Biochemist: The target is a PPC domain-containing protein from a Candidatus Diapherotrites archaeon.

Target sequence: MEKQLVISFSDGEDVLAGIKEAVKQHDVDLARFRSADGCLKDFELISDDYKDLKGVPEEHFVDKVSGRVLKQKDENYSVDLHLTLLKKVASKTNPVSGELRKGLASGELTFILTLSSLKSMIH

Starting minibinder sequence: MDIKKLVRFKKAIEKQLRKDYPDYGYTVNVTIDLDGQPEFHVFVYDEDGEQVASVDVEYEPNEELLDLYRRIAREVKRELRARRR

Co-folded model of the target and the binder:
Amino acid sequence: MEKQLVISFSDGEDVLAGIKEAVKQHDVDLARFRSADGCLKDFELISDDYKDLKGVPEEHFVDKVSGRVLKQKDENYSVDLHLTLLKKVASKTNPVSGELRKGLASGELTFILTLSSLKSMIH
Amino acid sequence: MDIKKLVRFKKAIEKQLRKDYPDYGYTVNVTIDLDGQPEFHVFVYDEDGEQVASVDVEYEPNEELLDLYRRIAREVKRELRARRR
């Protein structure tokens, strides 16, 4: 019943814009993030401790992903993408987590989302 | 199932459609159902960015990229021809 959508990125592609466009093309009410494989670079994060991470150039592995893409009125889509990231090149690292504000794929980056059609009768 | 292969196929099909039928824009996505069945979805856009067609084609096991592309292209061409009226 529920399909999985595979969204892939090449190096340097805008992650949030691409996710929004892919979900919009499938015209579903809700998409939930299931998994991700790959890295981000040049990203901004609203961290869970309310300190924005801006202009982080270093490549980070995507460790965990959660959140959703919700169809709003007027064909607008909101993306709530929460990530846990691990700095790729470090002798020791603490994970950083938060809501992604912007970011580029570093190399190949793939997301899998579950697509749901909640209602057709409320139009 | 090989998600990397599916990603490679979708990108290749997208590029070939733009080469063979350059009057339109194309986006190709892949979905996978609960049974693991992949399906390719092609969205076709005019010069104003408006979607004018969409085509869904199920991937057949071990299908070669060229054969899959030919099936997709045939369906895209059929949809675009039908809309010229």
């Amino acid at each position: 019943m529920e399909k999985q959508l595979v969204i892939s990125f090449s190096d340097g592609e805008d992650v949030l814009a691409g996710i929004k466009e892919a979900v919009k093309q499938h015209d579903v009410d809700l998409a939930r993030f299931r998994s991700a494989d790959g890295c981000l670079k040049d990203f901004e994060l609203i961290s869970d401790d309310y300190k924005d991470l801006k202009g982080v150039p270093e490549e980070h592995f995507v460790d965990k992903v959660s959140g959703r893409v919700l169809k709003q009125k007027d064909e607008n889509y909101s993306v709530d993408l929460h990530l846990t990231l691990l700095k790729k090149v470090a002798s020791k690292t603490n994970p950083v987590s938060g809501e992604l504000r912007k970011g580029l794929a570093s190399g190949e980056l793939t997301f899998i989302l579950t697509l749901s059609s909640l209602k057709s009768m409320i139009h | 199932m090989d998600i990397k292969k599916l990603v490679r196929f979708k990108k290749a099909i997208e590029k070939q459609l733009r080469k063979d039928y350059p009057d339109y824009g194309y986006t190709v996505n892949v979905t996978i159902d609960l049974d693991g069945q992949p399906e390719f979805h092609v969205f076709v856009y005019d010069e104003d960015g408006e979607q004018v067609a969409s085509v869904d084609v199920e991937y057949e096991p071990n299908e070669e990229l060229l054969d899959l592309y030919r099936r997709i292209a045939r369906e895209v061409k059929r949809e675009l021809r039908a809309r010229r009226r």

Structural biologist: All structures and binding effects here are model predictions, not experimental measurements.

Biochemist: What does I3E do, in the binder's first helix?

Structural biologist: The predicted effect is negative. I3 rests against the target's V6, whereas the glutamate leaves V6 and lies against I112. Both target residues are hydrophobic, so a charged group is probably a poor partner. The starting design remains the incumbent.

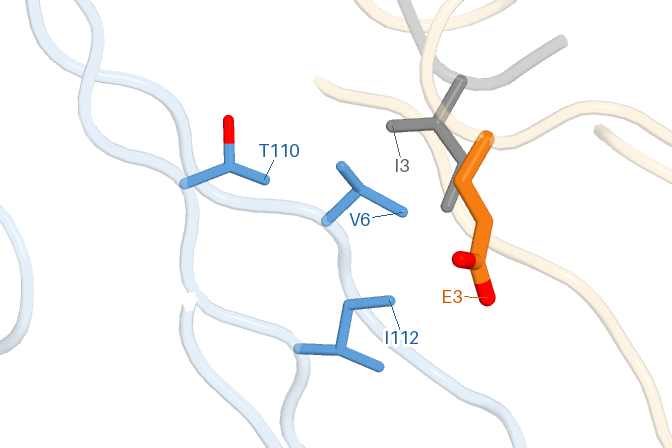
I3E near the target's V6, T110 and I112, with the old side chain gray, the new one orange and target residues blue. Dashes in these pictures mark polar contacts in a single prediction; some don't hold up in repeat predictions, and the text doesn't count them.

Biochemist: How about F43Y, on the binder's second strand?

Structural biologist: It is less likely to bind, by the model. F43 lies against Q25 and H26 in a target helix. Tyrosine keeps Q25 and hydrogen-bonds to its backbone, but loses H26, and the binder's T27 loses its bond to Q25. The new bond apparently does not repay those losses.

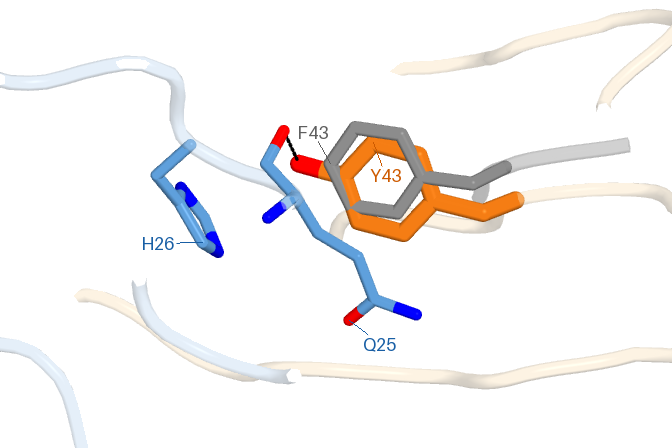
F43Y beside the target's Q25 and H26.

Biochemist: And I32T on the first strand, together with Y45F on the second?

Structural biologist: That is a predicted loss. T32 keeps the backbone hydrogen bond to the target's Q4 but gives up isoleucine's contact with V6, which the binder's V30 now touches. F45 lacks the hydroxyl that bonded to the target's Q25, and T27 loses its bond there too. Either change could be responsible.

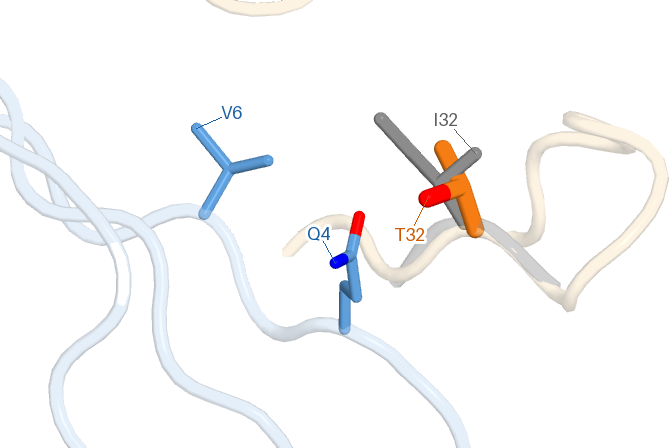
I32T with the target's Q4 and V6.

Biochemist: What happens with F43V?

Structural biologist: The predicted effect is negative, and the model cannot place this variant reliably, so there are no new contacts to interpret. A short, branched valine may be unable to cover the target's Q25 and H26 as the ring does.

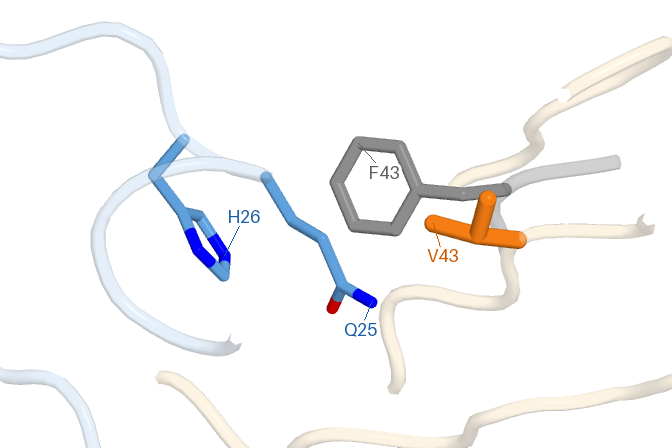
F43V near the target's Q25 and H26.

Biochemist: What about N29Y, on the first strand?

Structural biologist: It gives a predicted gain and becomes the incumbent. Asparagine touches the target's L5 and H26 and hydrogen-bonds to Q25 and H26. Tyrosine gives up those bonds but lies across L5, A22, Q25 and H26, spanning the target's strand and helix. That broad coverage seems worth more than the polar bonds. Elsewhere, the binder's I3 gains contact with I112 and V30 with V6, while T27 leaves Q25 and H41 leaves H26.

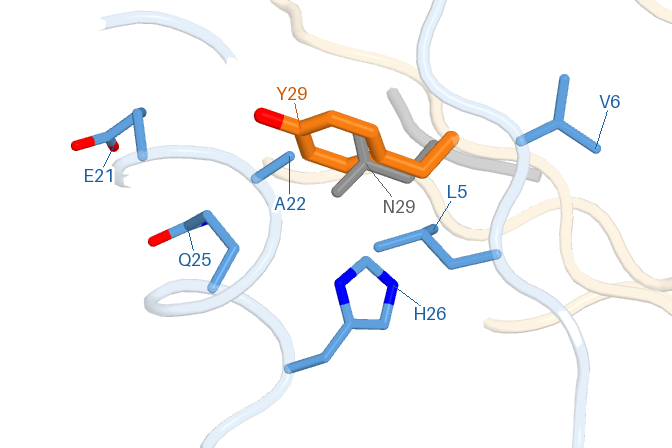
N29Y among the target's L5, A22, Q25 and H26.

Biochemist: Next door on that strand, what does V30L do?

Structural biologist: By the model, it is less likely to bind than the incumbent. Leucine keeps both the backbone hydrogen bond and the side-chain contact with the target's V6, though the binder's I3 loses I112. Valine generally suits strands better, but the local contacts do not explain the result.

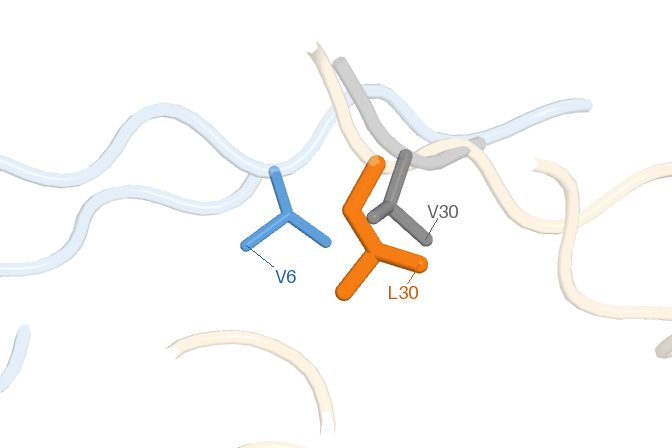
V30L beside the target's V6.

Biochemist: How does K11F fare, in the first helix?

Structural biologist: The predicted effect is positive, so F11 joins Y29 in the incumbent. Lysine hydrogen-bonds to the target's S10 and forms a salt bridge with E108. Phenylalanine can do neither, but settles against S8, F9, S10 and E108, and the binder's V7 also reaches E108. Exposed polar bonds compete with water, so a ring covering this patch may be worth more.

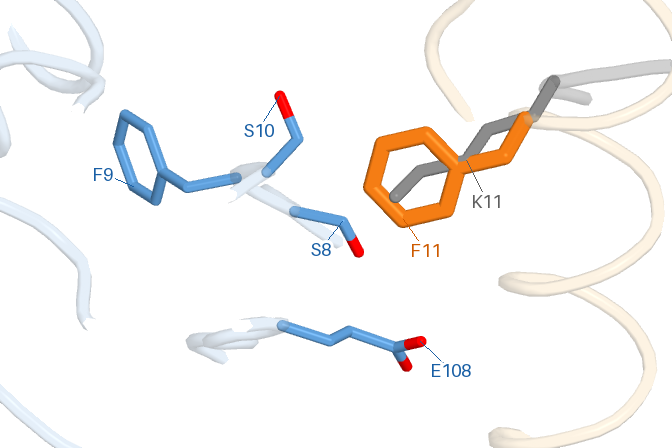
K11F against the target's S8, F9, S10 and E108.

Biochemist: What does I3E do in this new background?

Structural biologist: It brings a large predicted loss. I3 now touches both V6 and I112 on the target, and glutamate keeps only I112. As before, the likely cost is putting a charge against a hydrophobic surface.

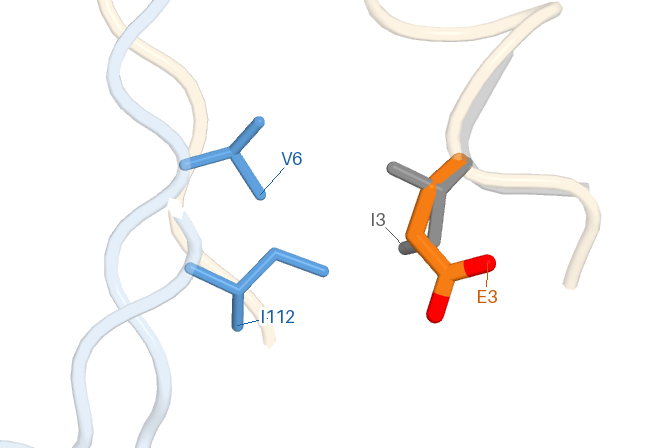
I3E next to the target's V6 and I112.

Biochemist: And Y29H combined with F43Y?

Structural biologist: The pair is much less likely to bind, by the model. In this incumbent Y29 covers the target's A22, Q25 and H26. The smaller histidine keeps A22 and hydrogen-bonds to Q25, but loses H26, which the binder's H41 picks up. Y43 touches Q25 as F43 does, while the binder's V7 loses E108 and V30 its side-chain contact with V6. F43Y was unfavorable alone in the starting design, so the blame cannot go to histidine only.

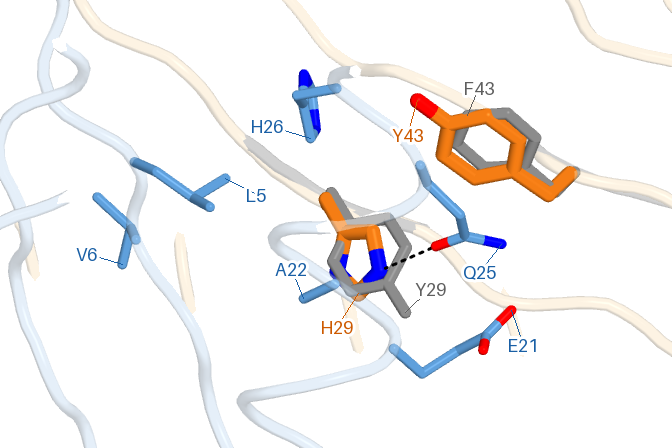
Y29H near the target's A22, Q25 and H26.

Biochemist: What comes of F11M?

Structural biologist: A large predicted loss. Methionine only grazes the target's S8, F9, S10 and E108, where the ring sits snugly, and the binder's V7 loses E108. Hydrophobicity alone seems insufficient here, and the flat, rigid shape probably matters.

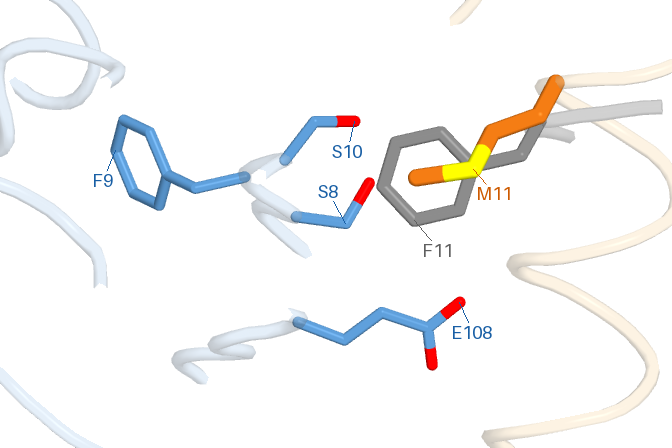
F11M by the target's S8, F9, S10 and E108.

Biochemist: What about Y29F with D33N, both on the first strand?

Structural biologist: The predicted effect is strongly negative. F29 keeps the target's A22 and Q25 and touches L5, but loses H26. Binder position 33 only brushes the target's K3 either way, though asparagine removes a negative charge near that lysine. The missing hydroxyl or the missing charge could matter, and this trial cannot separate them.

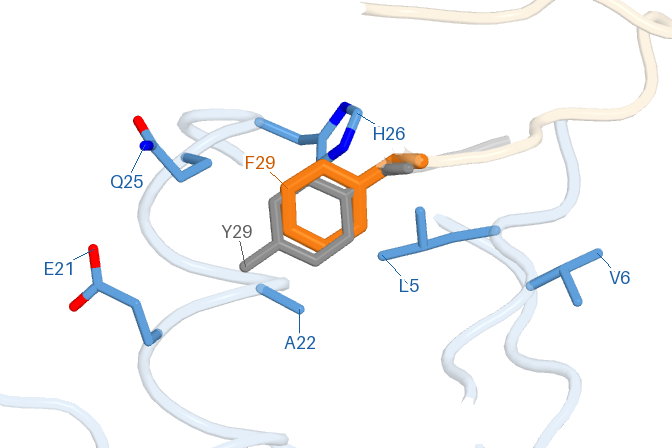
Y29F among the target's L5, A22, Q25 and H26.

Biochemist: How do K10Q in the first helix and I32E on the first strand fare together?

Structural biologist: They make the design far less likely to bind, by the model, which finds no dependable arrangement for the complex. In the incumbent, K10 hardly reaches the target's S8, while I32 pairs with Q4 through its backbone. A charge in that strand pairing is a plausible culprit, but neither change is isolated.

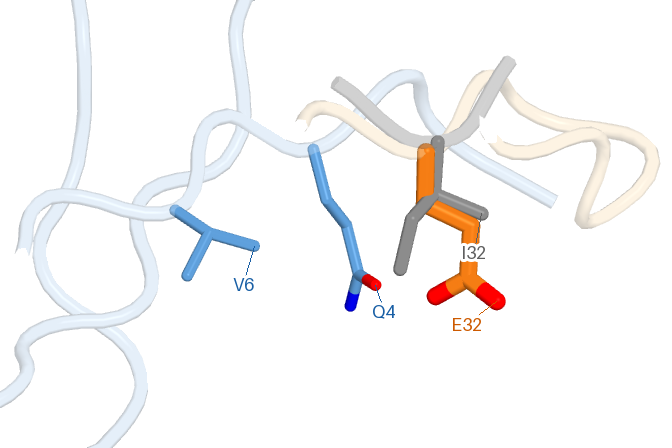
I32E near the target's Q4 and V6, with the variant laid onto the earlier design's pose.

Biochemist: And V7N in the first helix, with L34F in the loop after the first strand?

Structural biologist: The result is a predicted loss. Valine rests against the target's S8 and E108, whereas asparagine hydrogen-bonds to S8, E108 and T110. L34 touches the target's M1 and E2, and phenylalanine keeps only M1. Either change may be at fault, but the extra hydrogen bonds do not secure a gain.

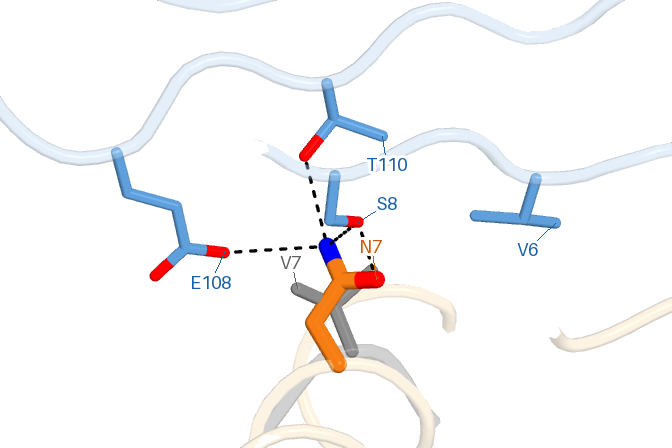
V7N with the target's S8, E108 and T110.

Biochemist: What does V7A do alone?

Structural biologist: Its predicted effect is negative. Alanine only skims the target's S8 and T110 and loses E108, which forms a salt bridge with the binder's R8 instead. Valine's bulk seems to fill space that a methyl group leaves open.

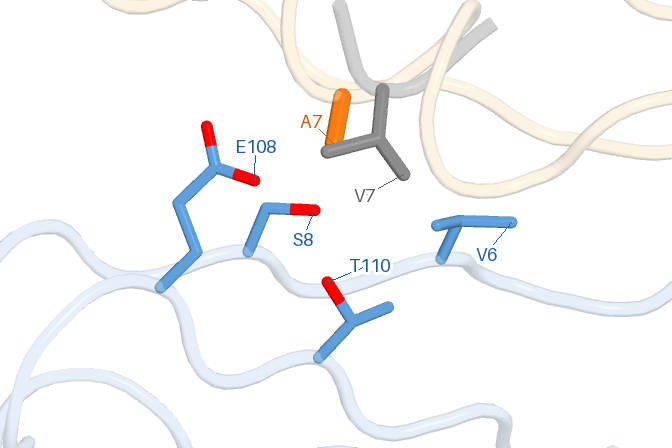
V7A near the target's S8, E108 and T110.

Biochemist: How about Y29M?

Structural biologist: The model rates it less likely to bind. Methionine keeps the target's A22 and Q25 but loses H26. The binder's H41 now touches H26 and Q51 bonds to Q25, evidently without making up the difference. Every replacement for Y29 loses H26, which suggests that tyrosine's reach matters, though only this trial isolates the change.

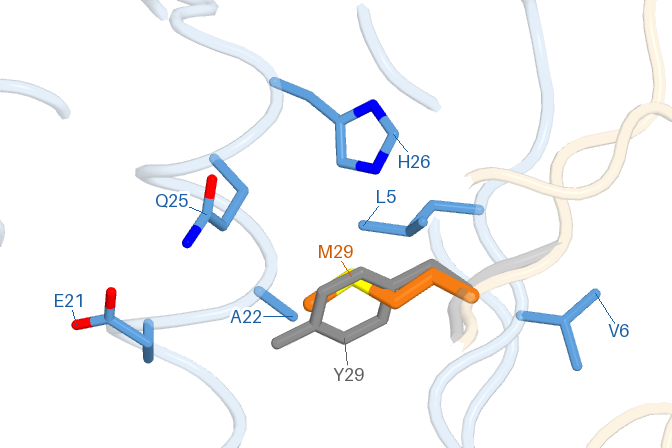
Y29M beside the target's A22, Q25 and H26.

Biochemist: What happens with F11Q?

Structural biologist: There is a predicted loss. Glutamine leaves the target's S8, F9 and S10 and makes only glancing contact with E108, which the binder's V7 also loses. Like lysine and methionine, it is flexible and apparently cannot cover the patch as the ring does.

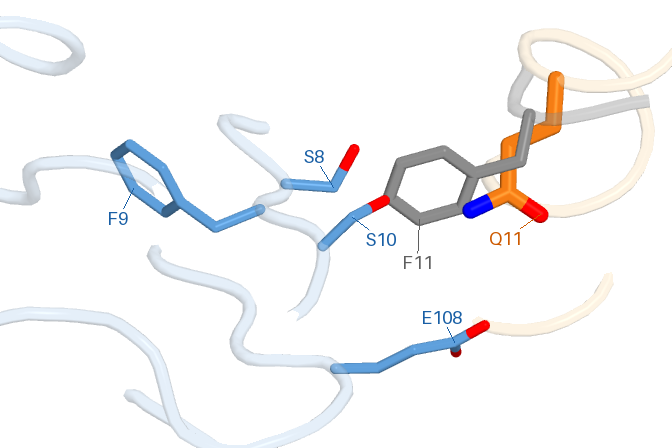
F11Q near the target's S8, F9, S10 and E108.

Biochemist: And T31V on the first strand, together with L34E in the loop?

Structural biologist: The predicted effect is positive, and both changes enter the incumbent. T31 touches the target's K3 and L5, while valine touches K3 and H26. E34 leaves the target's M1 and E2 for K3. The binder's Y29 regains L5, I32 rests against Q4 and H41 hydrogen-bonds to H26, though V7 loses E108. Valine may suit the sheltered position, and glutamate may complement the lysine's charge, although no salt bridge is predicted. Neither can be credited alone.

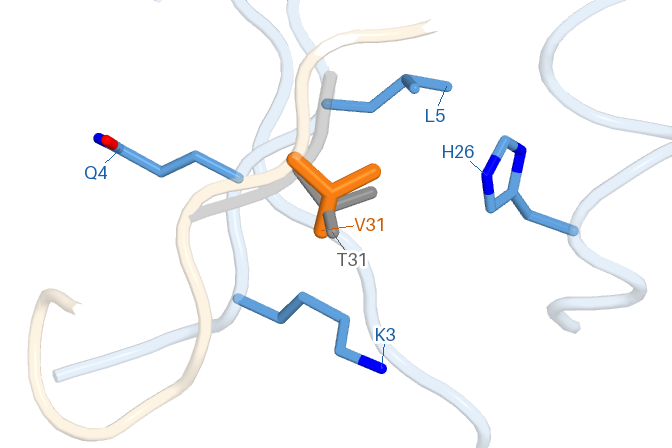
T31V among the target's K3, Q4, L5 and H26.

Biochemist: Which design is best overall?

Structural biologist: This incumbent, carrying K11F, N29Y, T31V and L34E. By the model, it is far more likely to bind than the starting design, and its interface is predicted with confidence.

Final minibinder sequence: MDIKKLVRFKFAIEKQLRKDYPDYGYTVYVVIDEDGQPEFHVFVYDEDGEQVASVDVEYEPNEELLDLYRRIAREVKRELRARRR

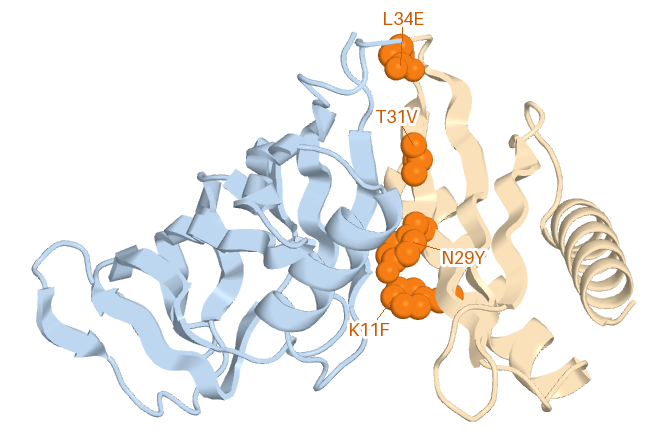
The whole final complex, with the target pale blue, the binder pale orange and the side chains that differ from the start as orange spheres.

Biochemist: So what does this target want from a binder?

Structural biologist: The predictions favor a strand pairing flanked by well-fitting rings. The binder's V30 and I32 make backbone hydrogen bonds with the target's V6 and Q4, and branched hydrophobic side chains appear to suit both positions. Against the target's helix, the model prefers tyrosine at 29, reaching from L5 to H26, and phenylalanine at 43, over Q25 and H26. The binder's H41 and Y45 add hydrogen bonds to H26 and Q25, respectively.

The binder's first helix does best with phenylalanine at 11, over the target's S8, F9 and E108, valine at 7 against S8, and isoleucine at 3 against I112. Near the target's K3, the binder's V31 and E34 are favored as a pair.

The predictions argue against glutamate at binder position 3 and possibly 32, flexible chains at 11 or 29, alanine at 7, leucine at 30, and tyrosine or valine at 43. They also caution against giving up close side-chain packing just to add a hydrogen bond.